Client: What surface does this antibody Fv cover on its target, a DNA (cytosine-5)-methyltransferase from Alphaproteobacteria?

The target sequence is MSTDLARKLRRDATDAEMAMWRMLRASQLAGAKFRRQRPLGPYIVDFISFSHRLVIECDGGQHAGSSDDAKRDAWLACQGFRILRFWNHDILTNPEGILTTILAALGSP

The starting Fv is VH: QVQLQESGPGLVKPSETLSLTCTVSGFSDSDFLIHWVRQAPGKGLEWLGVINYDGFIEYNTPFTSRLTISVDTSKNQFSLKLSSVTAADTAVYYCARSDLQGIDHWGQGTLVTVSS VL: EIVLTQSPDFQSVTPKEKVTITCRASQSVSSFLHWYQQKPDQSPKLLIKHASTLLSGIPSRFSGSGSGTDFTLTINSLEAEDAATYYCQQSFPFPYTFGQGTKLEIK

Folding the sequences together gives this model.
Amino acid sequence: MSTDLARKLRRDATDAEMAMWRMLRASQLAGAKFRRQRPLGPYIVDFISFSHRLVIECDGGQHAGSSDDAKRDAWLACQGFRILRFWNHDILTNPEGILTTILAALGSP
Amino acid sequence: QVQLQESGPGLVKPSETLSLTCTVSGFSDSDFLIHWVRQAPGKGLEWLGVINYDGFIEYNTPFTSRLTISVDTSKNQFSLKLSSVTAADTAVYYCARSDLQGIDHWGQGTLVTVSS
Amino acid sequence: EIVLTQSPDFQSVTPKEKVTITCRASQSVSSFLHWYQQKPDQSPKLLIKHASTLLSGIPSRFSGSGSGTDFTLTINSLEAEDAATYYCQQSFPFPYTFGQGTKLEIK
């Protein structure tokens, strides 16, 4: 991977995370309070709502999930959390679809 | 500087409701869990349940019909009510805190005796 | 529910000796296993989190190992102040559970 391509992918990941935060912050989605970059057990999650037990992860898509990702997801589920993963590209290019999906998850017990 | 303090009556009659309060201070944020754990005299630790400030609650299975855990966020107070008590509920009751990295802060515990 | 079985239930130990306490889970708890020390008339104290991470202020003679179902707490050179009851506890699924405890006494 070229140095220029690597820089672009990092900028896109940062942009996607900031775009997601702008959608989630200040309890503006159904009153749900999200935290960003929150340590949770041995892991750090991108965005989490404790009251709605929802974790939101931004994924760059450069690497396949690992057995560590499966262990992490299983543990989060056992703690009562639901996980939504969105491709960074989708966050940047289809924010309305992202919001619709998140709002559906926040309204569903 | 994190402090947890249990309070409540030390003696409860059979069939009545045991009621305890845990007052929490010294935390920099509200992103923690408060656990209730008890220990009968000479016995091991028994996990009762957990609550956080945002309304998440879990109870240990044998207690789901008798146990209510709640929080008053304005007072940083967590409450435990256990109904229909018997002598088997005699124990030291602890409130304790975790951030999902182990239960790292414990109150001093309060003995509750169930006796007629 | 995950049952944690500790071994031994009780051990009388000479100072300076190595002590090993085991905890076996009925199902895998990954690395979500923690160790506590409880001295008489005191609250439990967290020693080790996530199988092997020693908490700040805990003496380095304590160590933990294991993952999945088999876990070990080791005290490499027992001190008199280590006389206590030791518990393992899992935080993988609710309900959280404790082992039955291991009491260490000084000979």
């Amino acid at each position: 991977m070229s140095t220029d391509l690597a820089r672009k992918l990092r900028r896109d990941a940062t942009d996607a995370e900031m775009a997601m935060w702008r959608m989630l912050r200040a309890s503006q989605l159904a009153g749900a309070k999200f935290r960003r970059q929150r340590p949770l057990g041995p892991y750090i999650v991108d965005f989490i709502s404790f009251s709605h037990r929802l974790v939101i992860e931004c994924d760059g898509g450069q690497h396949a999930g690992s057995s560590d990702d499966a262990k992490r997801d299983a543990w989060l589920a056992c703690q009562g959390f639901r996980i939504l993963r969105f491709w960074n590209h989708d966050i940047l290019t289809n924010p309305e679809g992202i919001l619709t999906t998140i709002l559906a998850a926040l309204g569903s017990p | 500087q994190v402090q947890l303090q249990e309070s409540g009556p030390g003696l409860v009659k059979p069939s009545e409701t045991l009621s305890l309060t845990c007052t929490v201070s010294g935390f920099s944020d509200s992103d923690f869990l408060i656990h209730w754990v008890r220990q009968a005299p000479g016995k091991g630790l028994e996990w009762l349940g957990v609550i956080n400030y945002d309304g998440f609650i879990e109870y240990n299975t044998p207690f789901t019909s008798r146990l209510t855990i709640s929080v008053d966020t304005s007072k940083n107070q967590f409450s435990l009510k256990l109904s229909s008590v018997t002598a088997a509920d005699t124990a030291v009751y602890y409130c304790a805190r975790s951030d999902l990295q182990g239960i790292d802060h414990w109150g001093q515990g309060t003995l509750v005796t169930v006796s007629s | 529910e995950i049952v944690l079985t500790q071994s031994p239930d009780f051990q009388s130990v000479t100072p300076k000796e190595k002590v090993t306490i085991t905890c076996r889970a009925s199902q895998s708890v990954s690395s979500f296993l923690h160790w506590y020390q409880q001295k008489p008339d005191q609250s439990p104290k967290l020693l080790i989190k996530h199988a092997s991470t020693l908490l700040s202020g805990i003496p380095s003679r304590f160590s933990g190992s294991g993952s999945g179902t088999d876990f070990t707490l080791t005290i490499n050179s027992l001190e008199a102040e280590d006389a206590a009851t030791y518990y393992c506890q899992q935080s993988f699924p609710f309900p959280y559970t404790f082992g039955q405890g291991t009491k260490l006494e000084i000979k």

Consultant: It covers a helix bearing target W75 and Q79, plus strands and loops that carry L40, F50, R35 and R53. Numbering is sequential along each chain, with no antibody scheme applied. Every structure and effect here comes from a computed model of the interface, not from measurement. Each candidate is compared with the template, the best design so far.

Client: How does light-chain F32I fare?

Consultant: It is predicted to be neutral, so the template stands. Phenylalanine rests against target Y43 and W75, while isoleucine meets P42 and W75. Keeping a hydrophobic group beside that tryptophan may be enough.

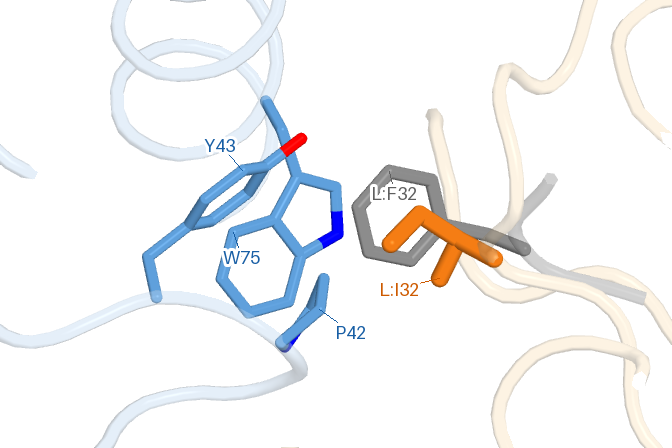
Light-chain F32I is shown with target P42, Y43 and W75, with the old side chain gray, the new one orange and target residues blue. Only one of the repeated predictions is pictured each time, with dashes for its possible hydrogen bonds; the text counts only contacts that most of the models share.

Client: And heavy-chain Q101S?

Consultant: Essentially no change is predicted, and glutamine stays. Both residues only graze target G41, so shortening this polar side chain probably sacrifices little.

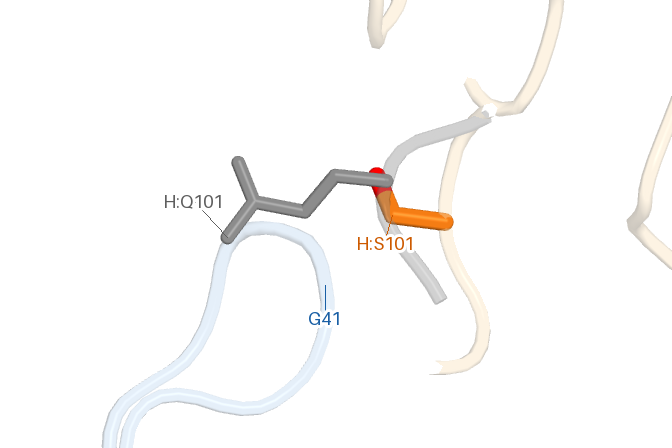
Heavy-chain Q101S is shown with target G41.

Client: What about light-chain F94L?

Consultant: That brings a large predicted loss. The CDR-L3 phenylalanine lies against target Q79, whereas the leucine candidate cannot be placed reliably. Leucine is also hydrophobic, so the ring's size or flat face may be what matters.

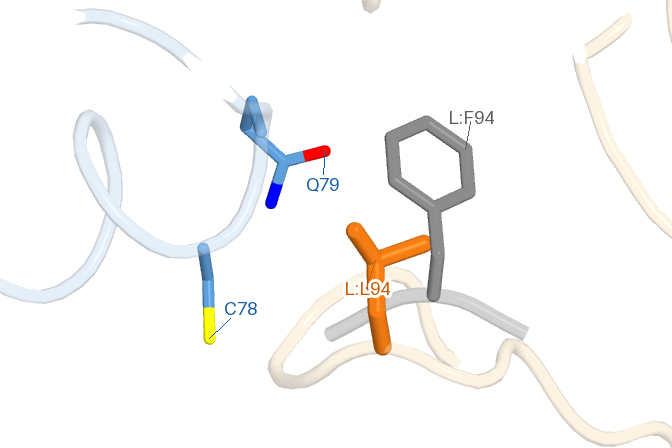
Light-chain F94L appears beside target C78 and Q79.

Client: What does light-chain S91P do?

Consultant: It is predicted to be strongly deleterious. Serine's backbone hydrogen-bonds to target W75 and Q79, and with proline no dependable complex emerges. Proline restricts the backbone and lacks an amide hydrogen, which could disturb the geometry behind those bonds.

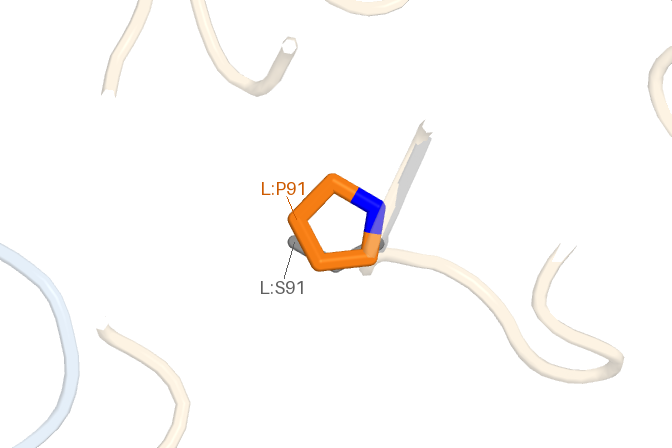
Light-chain S91P is overlaid on the template's pose, with no target residue near enough to draw.

Client: How about heavy-chain S30G?

Consultant: This candidate is predicted to bind more tightly and becomes the template. Serine has no consistent target contact, and glycine merely brushes R35. Nearby, however, heavy-chain D54 gains a salt bridge to target R35 and trades packing against S51 for a backbone hydrogen bond. Heavy-chain F56 also replaces heavy-chain D31 against target F50. Glycine's flexibility may let the neighboring loops settle differently.

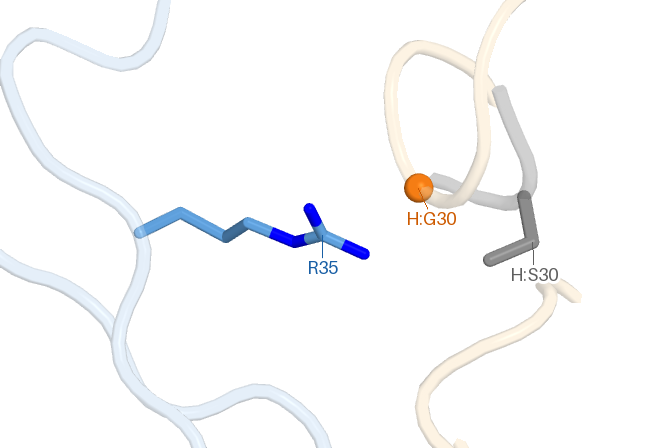
Heavy-chain S30G is shown with target R35.

Client: What happens with heavy-chain F56Q?

Consultant: Binding is predicted to be much weaker. The ring sits against target F50, R53 and F81, while glutamine leaves the docking uncertain. A polar amide is probably a poor replacement among two aromatic rings and an arginine.

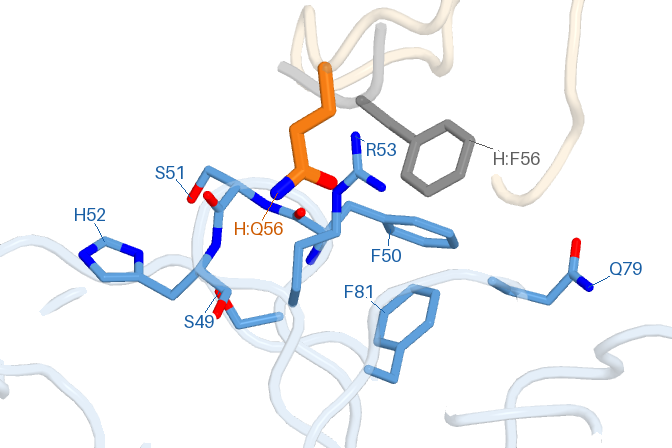
Heavy-chain F56Q is overlaid on the template's pose, near target residues including F50, R53 and F81.

Client: And light-chain F92D?

Consultant: The predicted loss is large. Phenylalanine covers W75 and C78 on the target helix, and its backbone hydrogen-bonds to Q79. The aspartate candidate has no trustworthy placement, plausibly because a small charged group suits this nonpolar patch poorly.

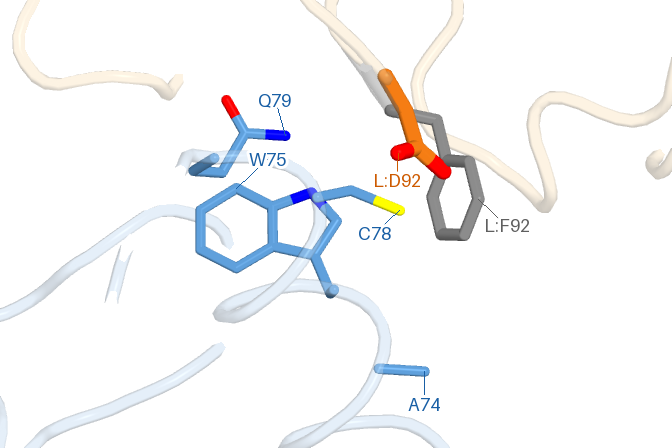
Light-chain F92D appears with target A74, W75, C78 and Q79.

Client: What comes of heavy-chain G30R?

Consultant: It is predicted to be deleterious, so glycine remains. The faint touch on target R35 disappears, and arginine finds no steady partner. Heavy-chain D54 reverts from hydrogen bonding to packing at target S51, heavy-chain F56 leaves target F50 and F81, and heavy-chain D31 returns to F50. Serine gives a similar arrangement, suggesting that this position does best without a side chain.

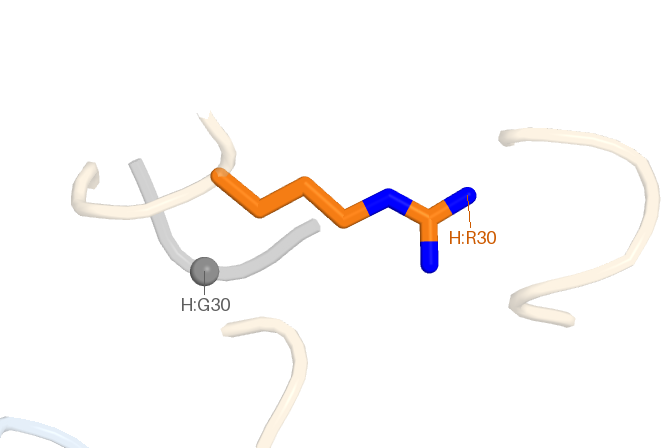
Heavy-chain G30R is shown with the template laid onto the new pose and no target residue within drawing range.

Client: How does heavy-chain L100D compare?

Consultant: It is predicted to bind far more weakly. This CDR-H3 leucine nestles against target L40 and W75, spanning strand and helix. Aspartate yields no reliable complex, perhaps because burying a charge between those hydrophobic residues is costly.

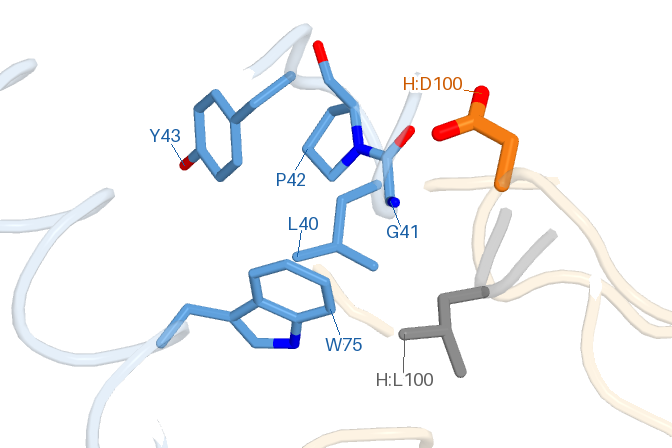
Heavy-chain L100D is overlaid on the template's pose, with target L40, G41, P42, Y43 and W75.

Client: What about heavy-chain E58Y?

Consultant: A large loss is predicted. Glutamate lies alongside target R53 and forms a salt bridge with it; with tyrosine, the binding mode is unresolved. Aromatic rings can pair with arginine, but here the negative charge seems hard to replace.

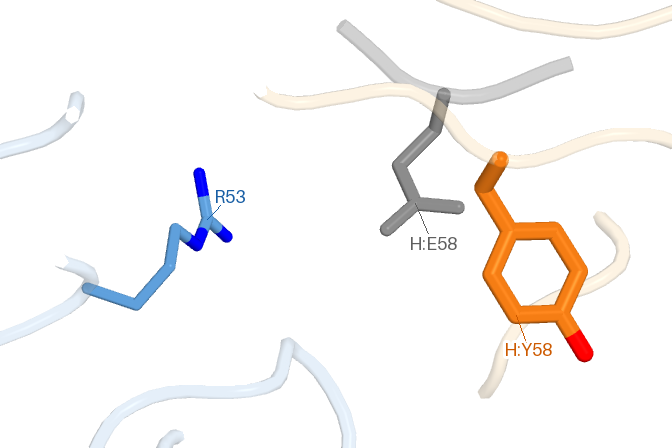
Heavy-chain E58Y appears beside target R53.

Client: And heavy-chain I103M?

Consultant: This substitution is predicted to be beneficial and joins S30G in the template. Neither residue has a lasting contact with the target, although heavy-chain N52 now meets target F50. The effect may be indirect, and the contacts do not establish its cause.

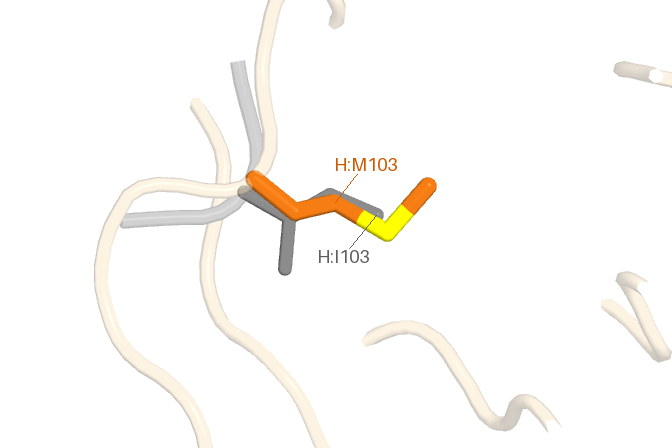
Heavy-chain I103M is shown with no target residue close enough to draw.

Client: What does heavy-chain D99A do?

Consultant: It is predicted to be highly deleterious. Aspartate leans on target L40, and the alanine candidate cannot be docked with confidence. That contact alone hardly explains the result, though the carboxylate might help hold CDR-H3 in shape.

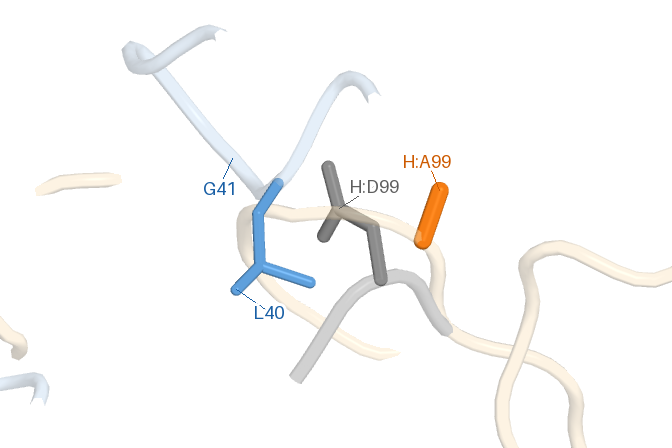
Heavy-chain D99A is overlaid on the template's pose, beside target L40 and G41.

Client: How does light-chain Y96Q fare?

Consultant: Much weaker binding is predicted. Tyrosine hydrogen-bonds to target Q79, whereas glutamine leaves the Fv's position in doubt. Glutamine can form hydrogen bonds too, but may lack the reach and rigidity needed here.

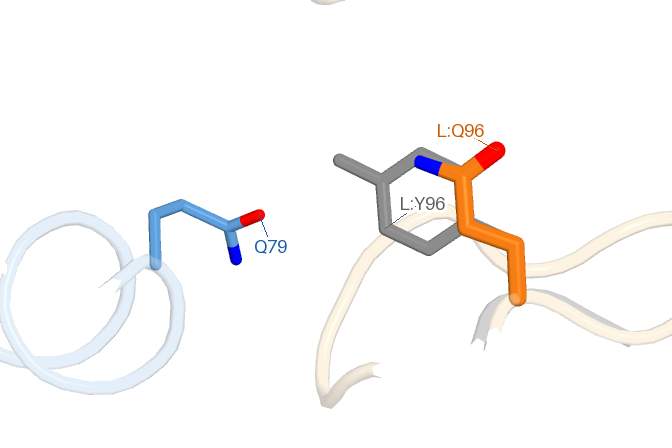
Light-chain Y96Q is overlaid on the template's pose, beside target Q79.

Client: What happens with heavy-chain D54W?

Consultant: The result is a large predicted loss. In the template, aspartate forms salt bridges with target K33 and R35 and presses against K33 and F50. With tryptophan the Fv docks differently, putting this residue against target G107 and S108. Lost charge and added bulk could both contribute.

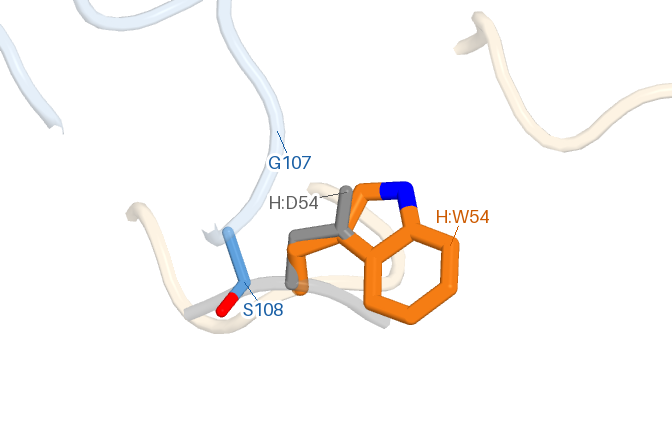
Heavy-chain D54W is shown with target G107 and S108, the template laid onto the new pose.

Client: And heavy-chain L33F?

Consultant: It gives a predicted gain and enters the template. Leucine only skims target R38, while phenylalanine fits against L40 and F50. Light-chain F92 also picks up contact with target A74. The larger ring appears to reach a hydrophobic patch that leucine misses.

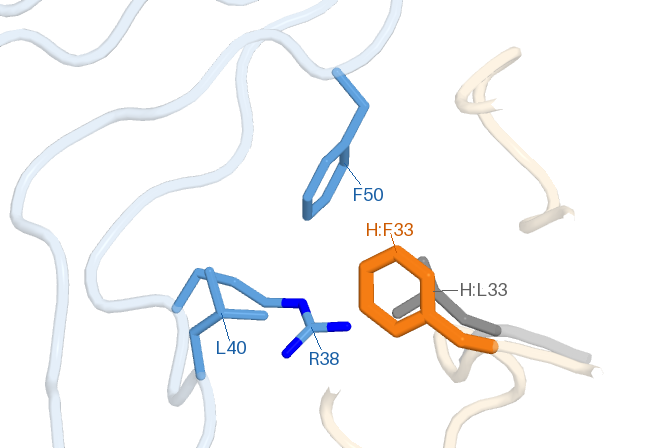
Heavy-chain L33F appears with target R38, L40 and F50.

Client: Which candidate ranks highest overall?

Consultant: The one combining heavy-chain S30G, L33F and I103M, which is predicted to bind far more tightly than the starting Fv and has a confidently modelled interface.

Its sequence is VH: QVQLQESGPGLVKPSETLSLTCTVSGFSDGDFFIHWVRQAPGKGLEWLGVINYDGFIEYNTPFTSRLTISVDTSKNQFSLKLSSVTAADTAVYYCARSDLQGMDHWGQGTLVTVSS VL: EIVLTQSPDFQSVTPKEKVTITCRASQSVSSFLHWYQQKPDQSPKLLIKHASTLLSGIPSRFSGSGSGTDFTLTINSLEAEDAATYYCQQSFPFPYTFGQGTKLEIK

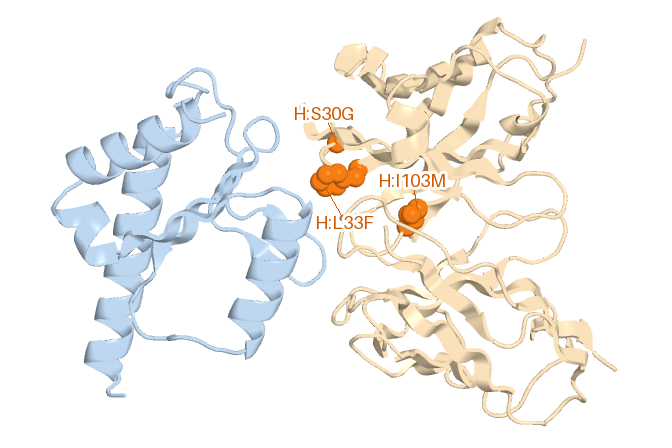
The final complex has the target in pale blue, the binder in pale orange and side chains that differ from the start as orange spheres.

Client: So what does this target want from a binder?

Consultant: The predictions favor acidic side chains facing its basic residues: heavy-chain D31 at target R35 and R38, heavy-chain D54 at target K33 and R35, and heavy-chain E58 at target R53. They also favor hydrophobic cover for target L40, F50, W75 and F81, supplied by heavy-chain F33, F56 and L100 and light-chain F92. Around target Q79, they prefer the ring of light-chain F94 and the hydrogen-bonding tyrosine at light-chain 96.

In support, they favor heavy-chain G30, D99 and M103, possibly for loop shape, while light-chain 32 tolerates isoleucine and heavy-chain 101 serine. They argue against polar or charged replacements in the hydrophobic contacts, aromatics in place of the salt-bridging acids, smaller side chains at light-chain 94 and 96, and proline at light-chain 91.